The target is a type VI secretion protein from Erwiniaceae. Its site comprises a short strand (N87 to T89), nearby loop residues such as M86 and F96, and helical residues including Y83, Q108 and D109.

Target sequence: MKKFLMLFALTLSPAALAITPPVPDSFKQPQIFSNWLLNRCAGKASTDKAFTNDAFKSASAWLEVSHLPVEAFSDGDKLINAYLKMNLTGSVTGNFNMMKCTLLSQSQDAEALYNKYKK

The binder is a nanobody, numbered sequentially along its chain.

Starting sequence: QVQLQESGGGLVQAGGSLRLSCAASGTTVSINPVGWYRQAPGKERELVAGILSRDLRVYADSVKGRFTISRDNAKNTVYLQMNSLKPEDTAVYYCAVARRGGLSLSGSGAYWGQGTQVTVSS

The predicted pose of the binder on its target:
Amino acid sequence: MKKFLMLFALTLSPAALAITPPVPDSFKQPQIFSNWLLNRCAGKASTDKAFTNDAFKSASAWLEVSHLPVEAFSDGDKLINAYLKMNLTGSVTGNFNMMKCTLLSQSQDAEALYNKYKK
Amino acid sequence: QVQLQESGGGLVQAGGSLRLSCAASGTTVSINPVGWYRQAPGKERELVAGILSRDLRVYADSVKGRFTISRDNAKNTVYLQMNSLKPEDTAVYYCAVARRGGLSLSGSGAYWGQGTQVTVSS
């Protein structure tokens, strides 16, 4: 009597690379604050009303998932204003407002402000 | 070991000029963001001028058009040319070189020199 042992090999199909868009509250708190700084800065720098409205709504969405107290965002606005007052010059003409905002959001100043208010 | 040595400070009349120098060792000014900061008595330290990349410079609003930052990569040295000096430019001036990342408005995380006094008389 030959018993045929049917081993079902579990074929691990390569998981389909479904890109799941991140949601705001899935980010770590330091990155949430950096994203708030970026969007808030961009809105304050623009003279285009539609862009400014969208940027401020986007900043508010990041604020909603932040654990920081309101004072952090008040101080954040002061830091944003300080960065926007910088006069950047380069080989390419422009006012570089988006560069100022990206520099701010990734800065050690932003990290220090976060650390001042984190619990 | 990083060392930054400022020089060129002193007493000058309003409207005059000074050139500050910062000799660096243990770090490379050609590839790291570099800047000048100042601190007046009773005030917070402020960024005066910086080289953020090969093609990007930053200036405080209060010094734009009067101050020019430059560097000599062969000498590993940073300069600040200060023209049309005003009494409100009186401060200790510090050279800074970024460690990793960028140069921040406060200079947090940078290497610092000991500072050089600039005094502008009215």

All structures and outcomes here are computed rather than measured, so the effects are plausible but unconfirmed. Each mutant is made from, and compared with, the best design so far. Replacements always refer to the binder.

## Mutant 1

What does L56->W do in CDR2?

Prediction: It is expected to enhance affinity and is kept. Leucine rests against target L88 and F96, while tryptophan also reaches T89, G90 and M99. Its broad ring probably covers this largely nonpolar patch more fully, although some contacts shift elsewhere.

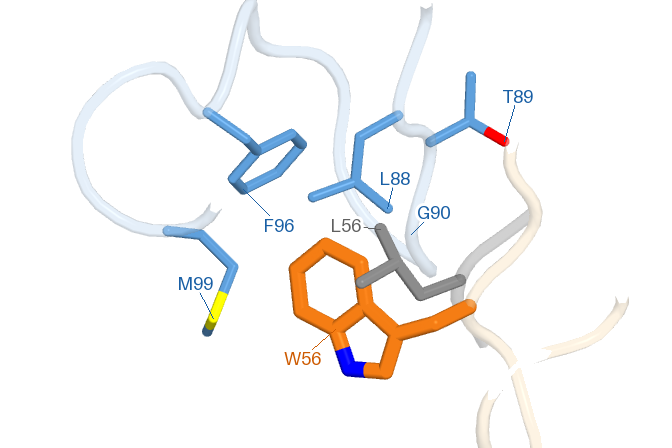
L56->W beside target L88, T89, G90, F96 and M99, with the old side chain gray, the new one orange and target residues blue. The close-ups each come from a single predicted structure, whose polar contacts are dashed; a bond that most other predictions lack is treated as absent in the text.

## Mutant 2

How does D55->Q + V58->F fare in CDR2?

Prediction: It ranks far lower. D55 only grazed target T89 to S91, and V58 lay against target M86, but the mutant cannot be placed reliably. Phenylalanine may be too bulky there, though neither replacement is tested alone.

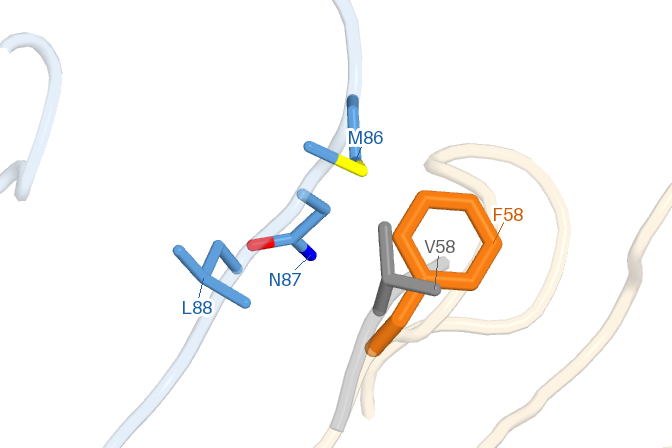
V58->F near target M86, N87 and L88.

## Mutant 3

Does G102->A in CDR3 matter?

Prediction: It is disfavored by the calculation. Both residues merely brush target Q108, so the contacts do not explain the result.

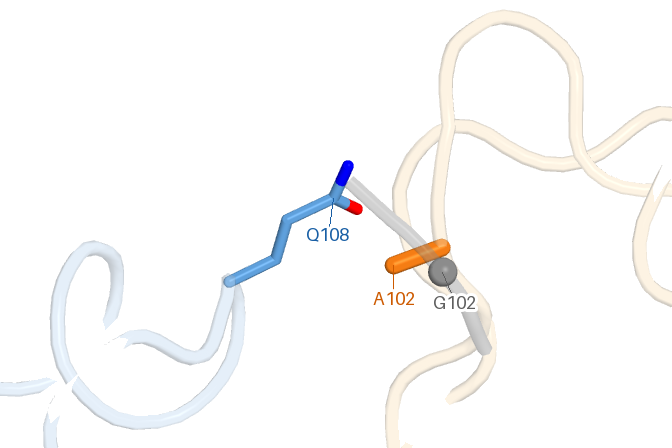
G102->A near target Q108.

## Mutant 4

What follows from R57->I + L105->I, in CDR2 and CDR3?

Prediction: The pair is expected to reduce affinity. Position 57 retains its backbone hydrogen bonds with target T89. Position 105 stays against target Y83 and M86 but trades packing with D109 for A82. Isoleucine's earlier branching may fit these helices less well, or losing arginine may matter.

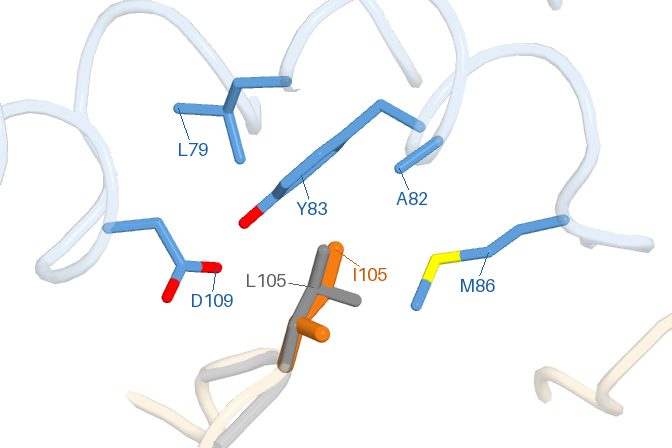
L105->I among target L79, A82, Y83, M86 and D109.

## Mutant 5

Where does W56->L + R100->K rank?

Prediction: It ranks lower. Leucine keeps target L88 and M99 but gives up T89, G90 and F96. In CDR3, K100 preserves the backbone hydrogen bond to target Q108. Given mutant 1, losing the large ring is the likelier cause.

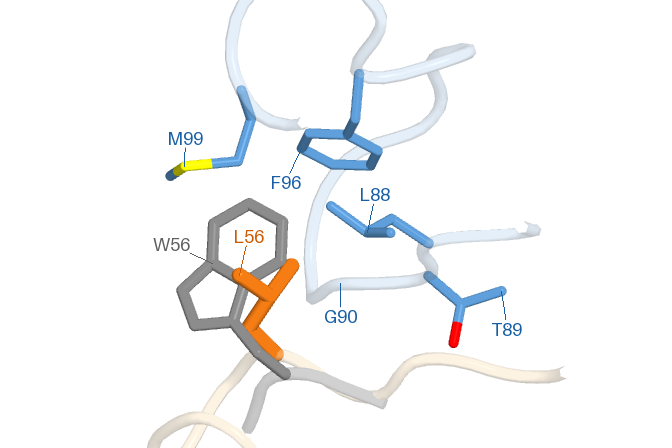
W56->L beside target L88, T89, G90, F96 and M99.

## Mutant 6

What is the effect of R57->Q + L105->K?

Prediction: It is predicted to be severely damaging, and no dependable binding arrangement emerges. R57 bonded to target T89 through backbone atoms, which glutamine also has. Suspicion therefore falls on lysine, which brings a charge where leucine nestled against target Y83 and M86.

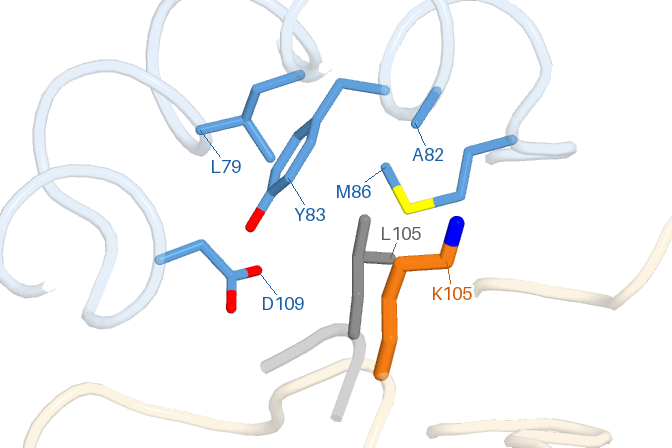
L105->K among target L79, A82, Y83, M86 and D109.

## Mutant 7

How does V58->I + S108->V compare?

Prediction: It is favored by the calculation, and both replacements carry forward. I58 reaches target L88 as well as M86, and V108 in CDR3 settles against target Q108, which serine only skimmed. Binder S104 and S106 also gain hydrogen bonds to target D109. The added nonpolar bulk may fill small gaps at either position.

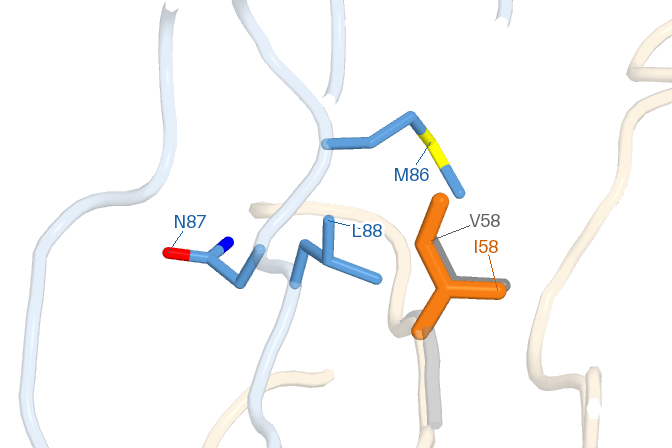
V58->I near target M86, N87 and L88.

## Mutant 8

What happens with S104->G + S106->N in CDR3?

Prediction: Affinity is expected to fall. Both serines formed hydrogen bonds to target D109, whereas their successors hardly reach it, and binder V108 loses its packing against target Q108. A small hydroxyl suits a carboxylate, so the lost bonds plausibly contribute.

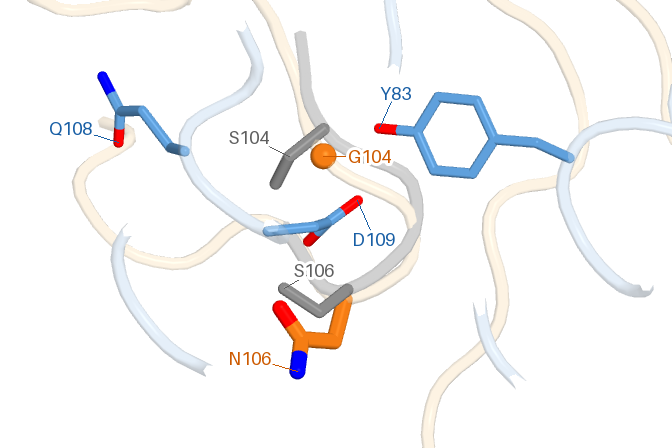
S104->G + S106->N near target Y83, Q108 and D109.

## Mutant 9

What does I58->V + G102->S change?

Prediction: The calculation disfavors it. The shorter valine retains target M86 but loses L88. S102 gains a hydrogen bond to target Q108, while binder R100 loses its own. The new bond apparently does not repay the losses.

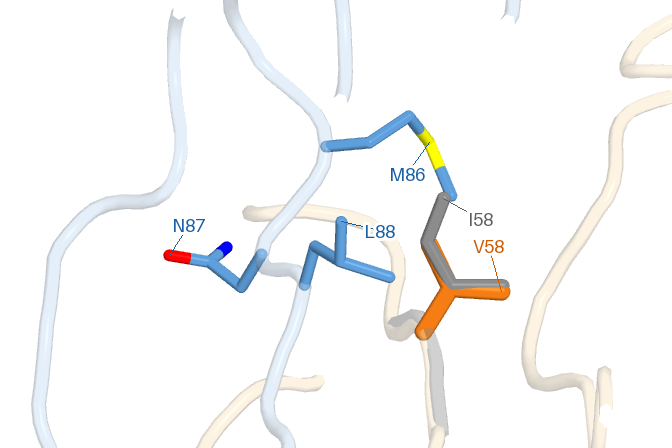
I58->V near target M86, N87 and L88.

## Mutant 10

How does the interface respond to I58->F + S104->Y?

Prediction: The mutant ranks far lower and has no trustworthy placement. Aromatic rings replace an isoleucine lying against target M86 and L88 and a serine bonded to target D109. Either could crowd the interface, and F58 was also present in mutant 2.

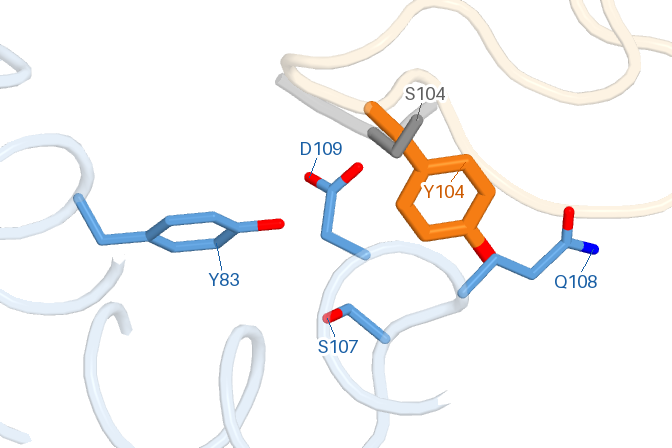
S104->Y near target Y83, S107, Q108 and D109.

## Mutant 11

What comes of Y59->N + S104->A?

Prediction: The pair is predicted to be advantageous and joins the best design so far. In CDR2, N59 keeps the backbone pairing with target N87, and its short amide adds a hydrogen bond to that residue. A104 surrenders serine's bond to target D109, while binder L105 gains a backbone hydrogen bond to target Y83. The S104 hydroxyl thus seems dispensable, though the credit cannot be divided.

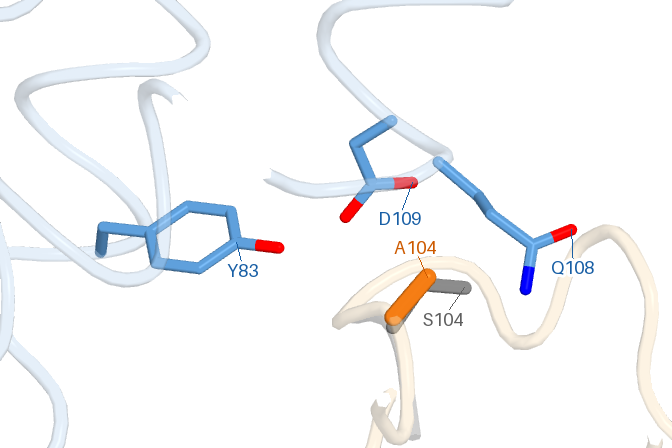
S104->A near target Y83, Q108 and D109.

## Mutant 12

What if A104->S + V108->S restores two serines?

Prediction: This is expected to reduce affinity. S108 loses valine's close contact with target Q108, and S104 does not recover its bond to target D109. Hydrogen bonds from binder L105 to target Y83 and from binder S106 to target D109 also vanish, suggesting that CDR3 sits less snugly.

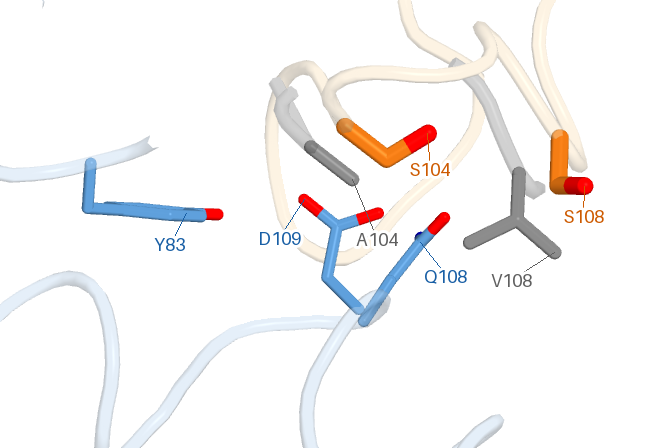
A104->S + V108->S near target Y83, Q108 and D109.

## Mutant 13

How does I58->H + S106->Y fare?

Prediction: It is strongly disfavored by the calculation, which finds no convincing complex. Histidine brings a polar ring to nonpolar target M86 and L88, and tyrosine is probably too long to copy serine's bonds to target D109. Either could be responsible.

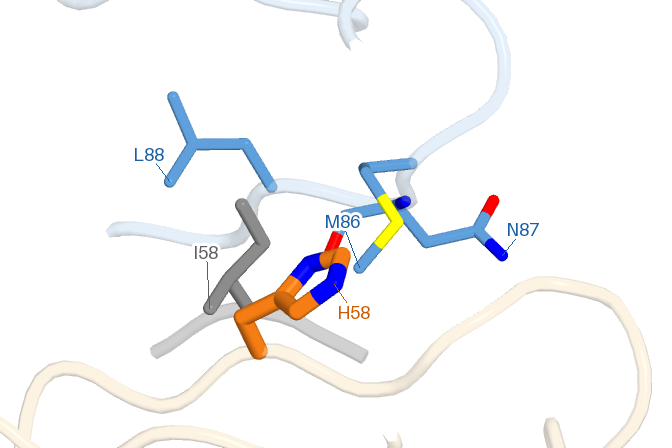
I58->H, laid onto the earlier design's pose, near target M86, N87 and L88.

## Mutant 14

What does lengthening two side chains with D55->E + N59->Q do?

Prediction: It is predicted to be tolerated, ranking about the same, and is not adopted. Position 55 still only skims target T89 to S91. Q59 keeps the backbone pairing with target N87 but loses the side-chain bond, which suggests that this extra bond matters little.

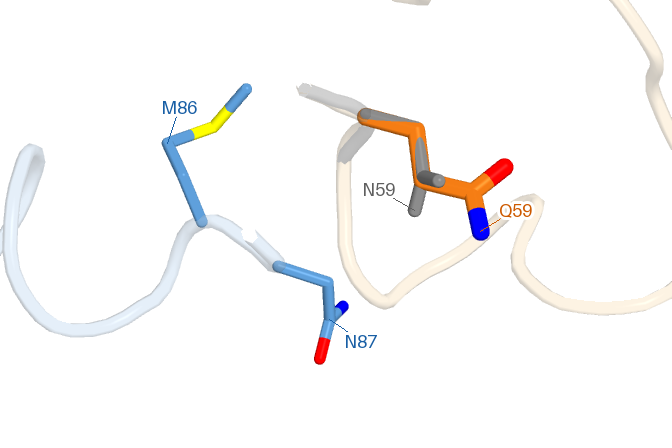
N59->Q near target M86 and N87.

## Mutant 15

Where does I58->N + A104->K rank?

Prediction: It ranks far lower, and its position on the target is uncertain. Asparagine is probably a poor partner for target M86 and L88, which isoleucine covered. Lysine adds length and charge where alanine lightly met target Y83, Q108 and D109, so it may share the blame.

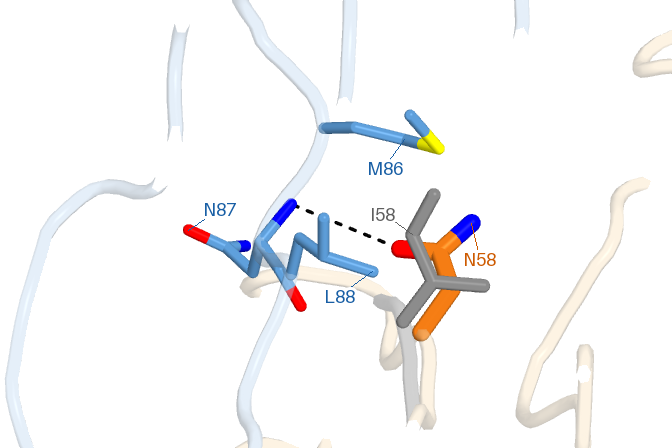
I58->N near target M86, N87 and L88.

## Mutant 16

What is the effect of G109->L in CDR3?

Prediction: It is expected to reduce affinity sharply. Leucine presses against target Q108, which glycine scarcely met, but binder L105 loses its backbone hydrogen bond to target Y83. These contacts hardly account for so large a drop. The loop may need glycine's small size or backbone freedom.

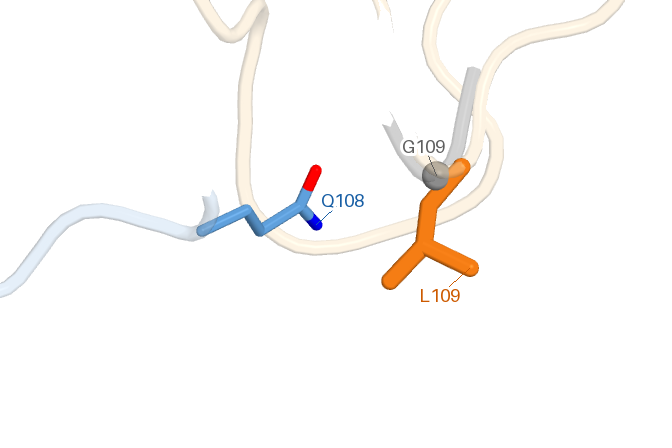
G109->L near target Q108.

## Mutant 17

What follows from L52->D + R57->Y in CDR2?

Prediction: The pair is predicted to be highly damaging. D52 loses leucine's light contact with target L88 and L103. Y57 keeps the backbone pairing with target T89 but drops a further hydrogen bond there, and binder L105 loses its bond to target Y83. A charge beside nonpolar residues may be costly, though its effect is not isolated.

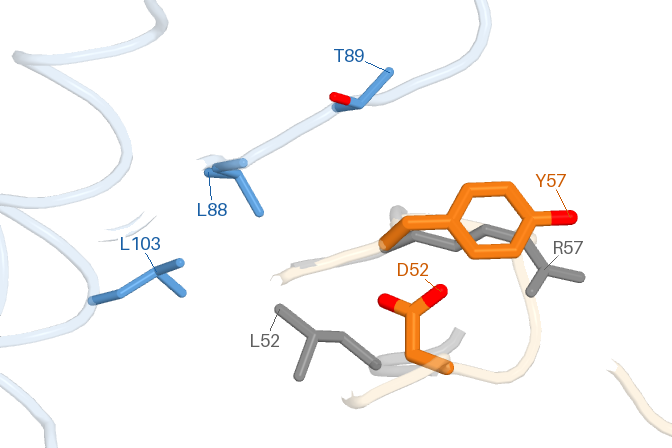
L52->D + R57->Y near target L88, T89 and L103.

## What this target wants

The best design overall is mutant 11, which carries L56->W + V58->I + Y59->N + S104->A + S108->V. It ranks far higher than the start, and its interface is predicted with confidence.

Final sequence: QVQLQESGGGLVQAGGSLRLSCAASGTTVSINPVGWYRQAPGKERELVAGILSRDWRINADSVKGRFTISRDNAKNTVYLQMNSLKPEDTAVYYCAVARRGGLALSGVGAYWGQGTQVTVSS

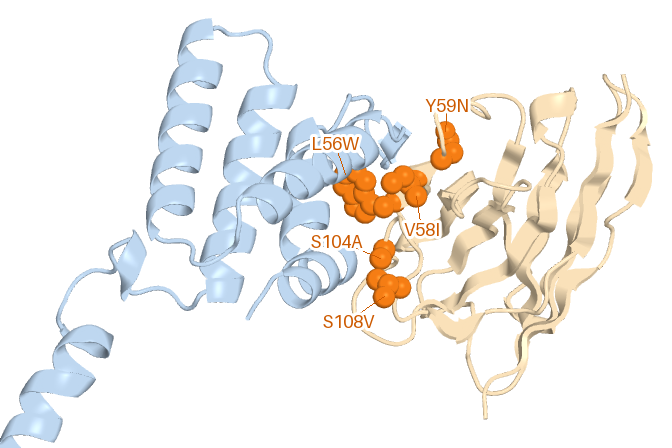
The final complex, with the target pale blue, the binder pale orange and side chains that differ from the start as orange spheres.

In CDR2, the predictions favor backbone pairing from binder positions 57 and 59 to target T89 and N87, with nonpolar side chains alongside. Tryptophan at 56, spread over the patch around target L88, F96 and M99, is the only gain shown in isolation. Isoleucine appears to suit position 58, against target M86 and L88, while 59 accepts asparagine or glutamine.

In CDR3, they favor leucine at 105 against target A82, Y83 and M86, serine at 106 bonding to target D109, valine at 108 against target Q108, and a small residue such as alanine at 104. Binder R100 adds a salt bridge to target E111. From the framework, L47 meets target M86, and D61 and K64 meet target N87.

The predictions argue against replacing binder G102 or G109. On the less direct evidence of paired replacements, they also discourage rings or polar groups at 58, charges at 52 or 105, and bulky side chains at 104 or 106.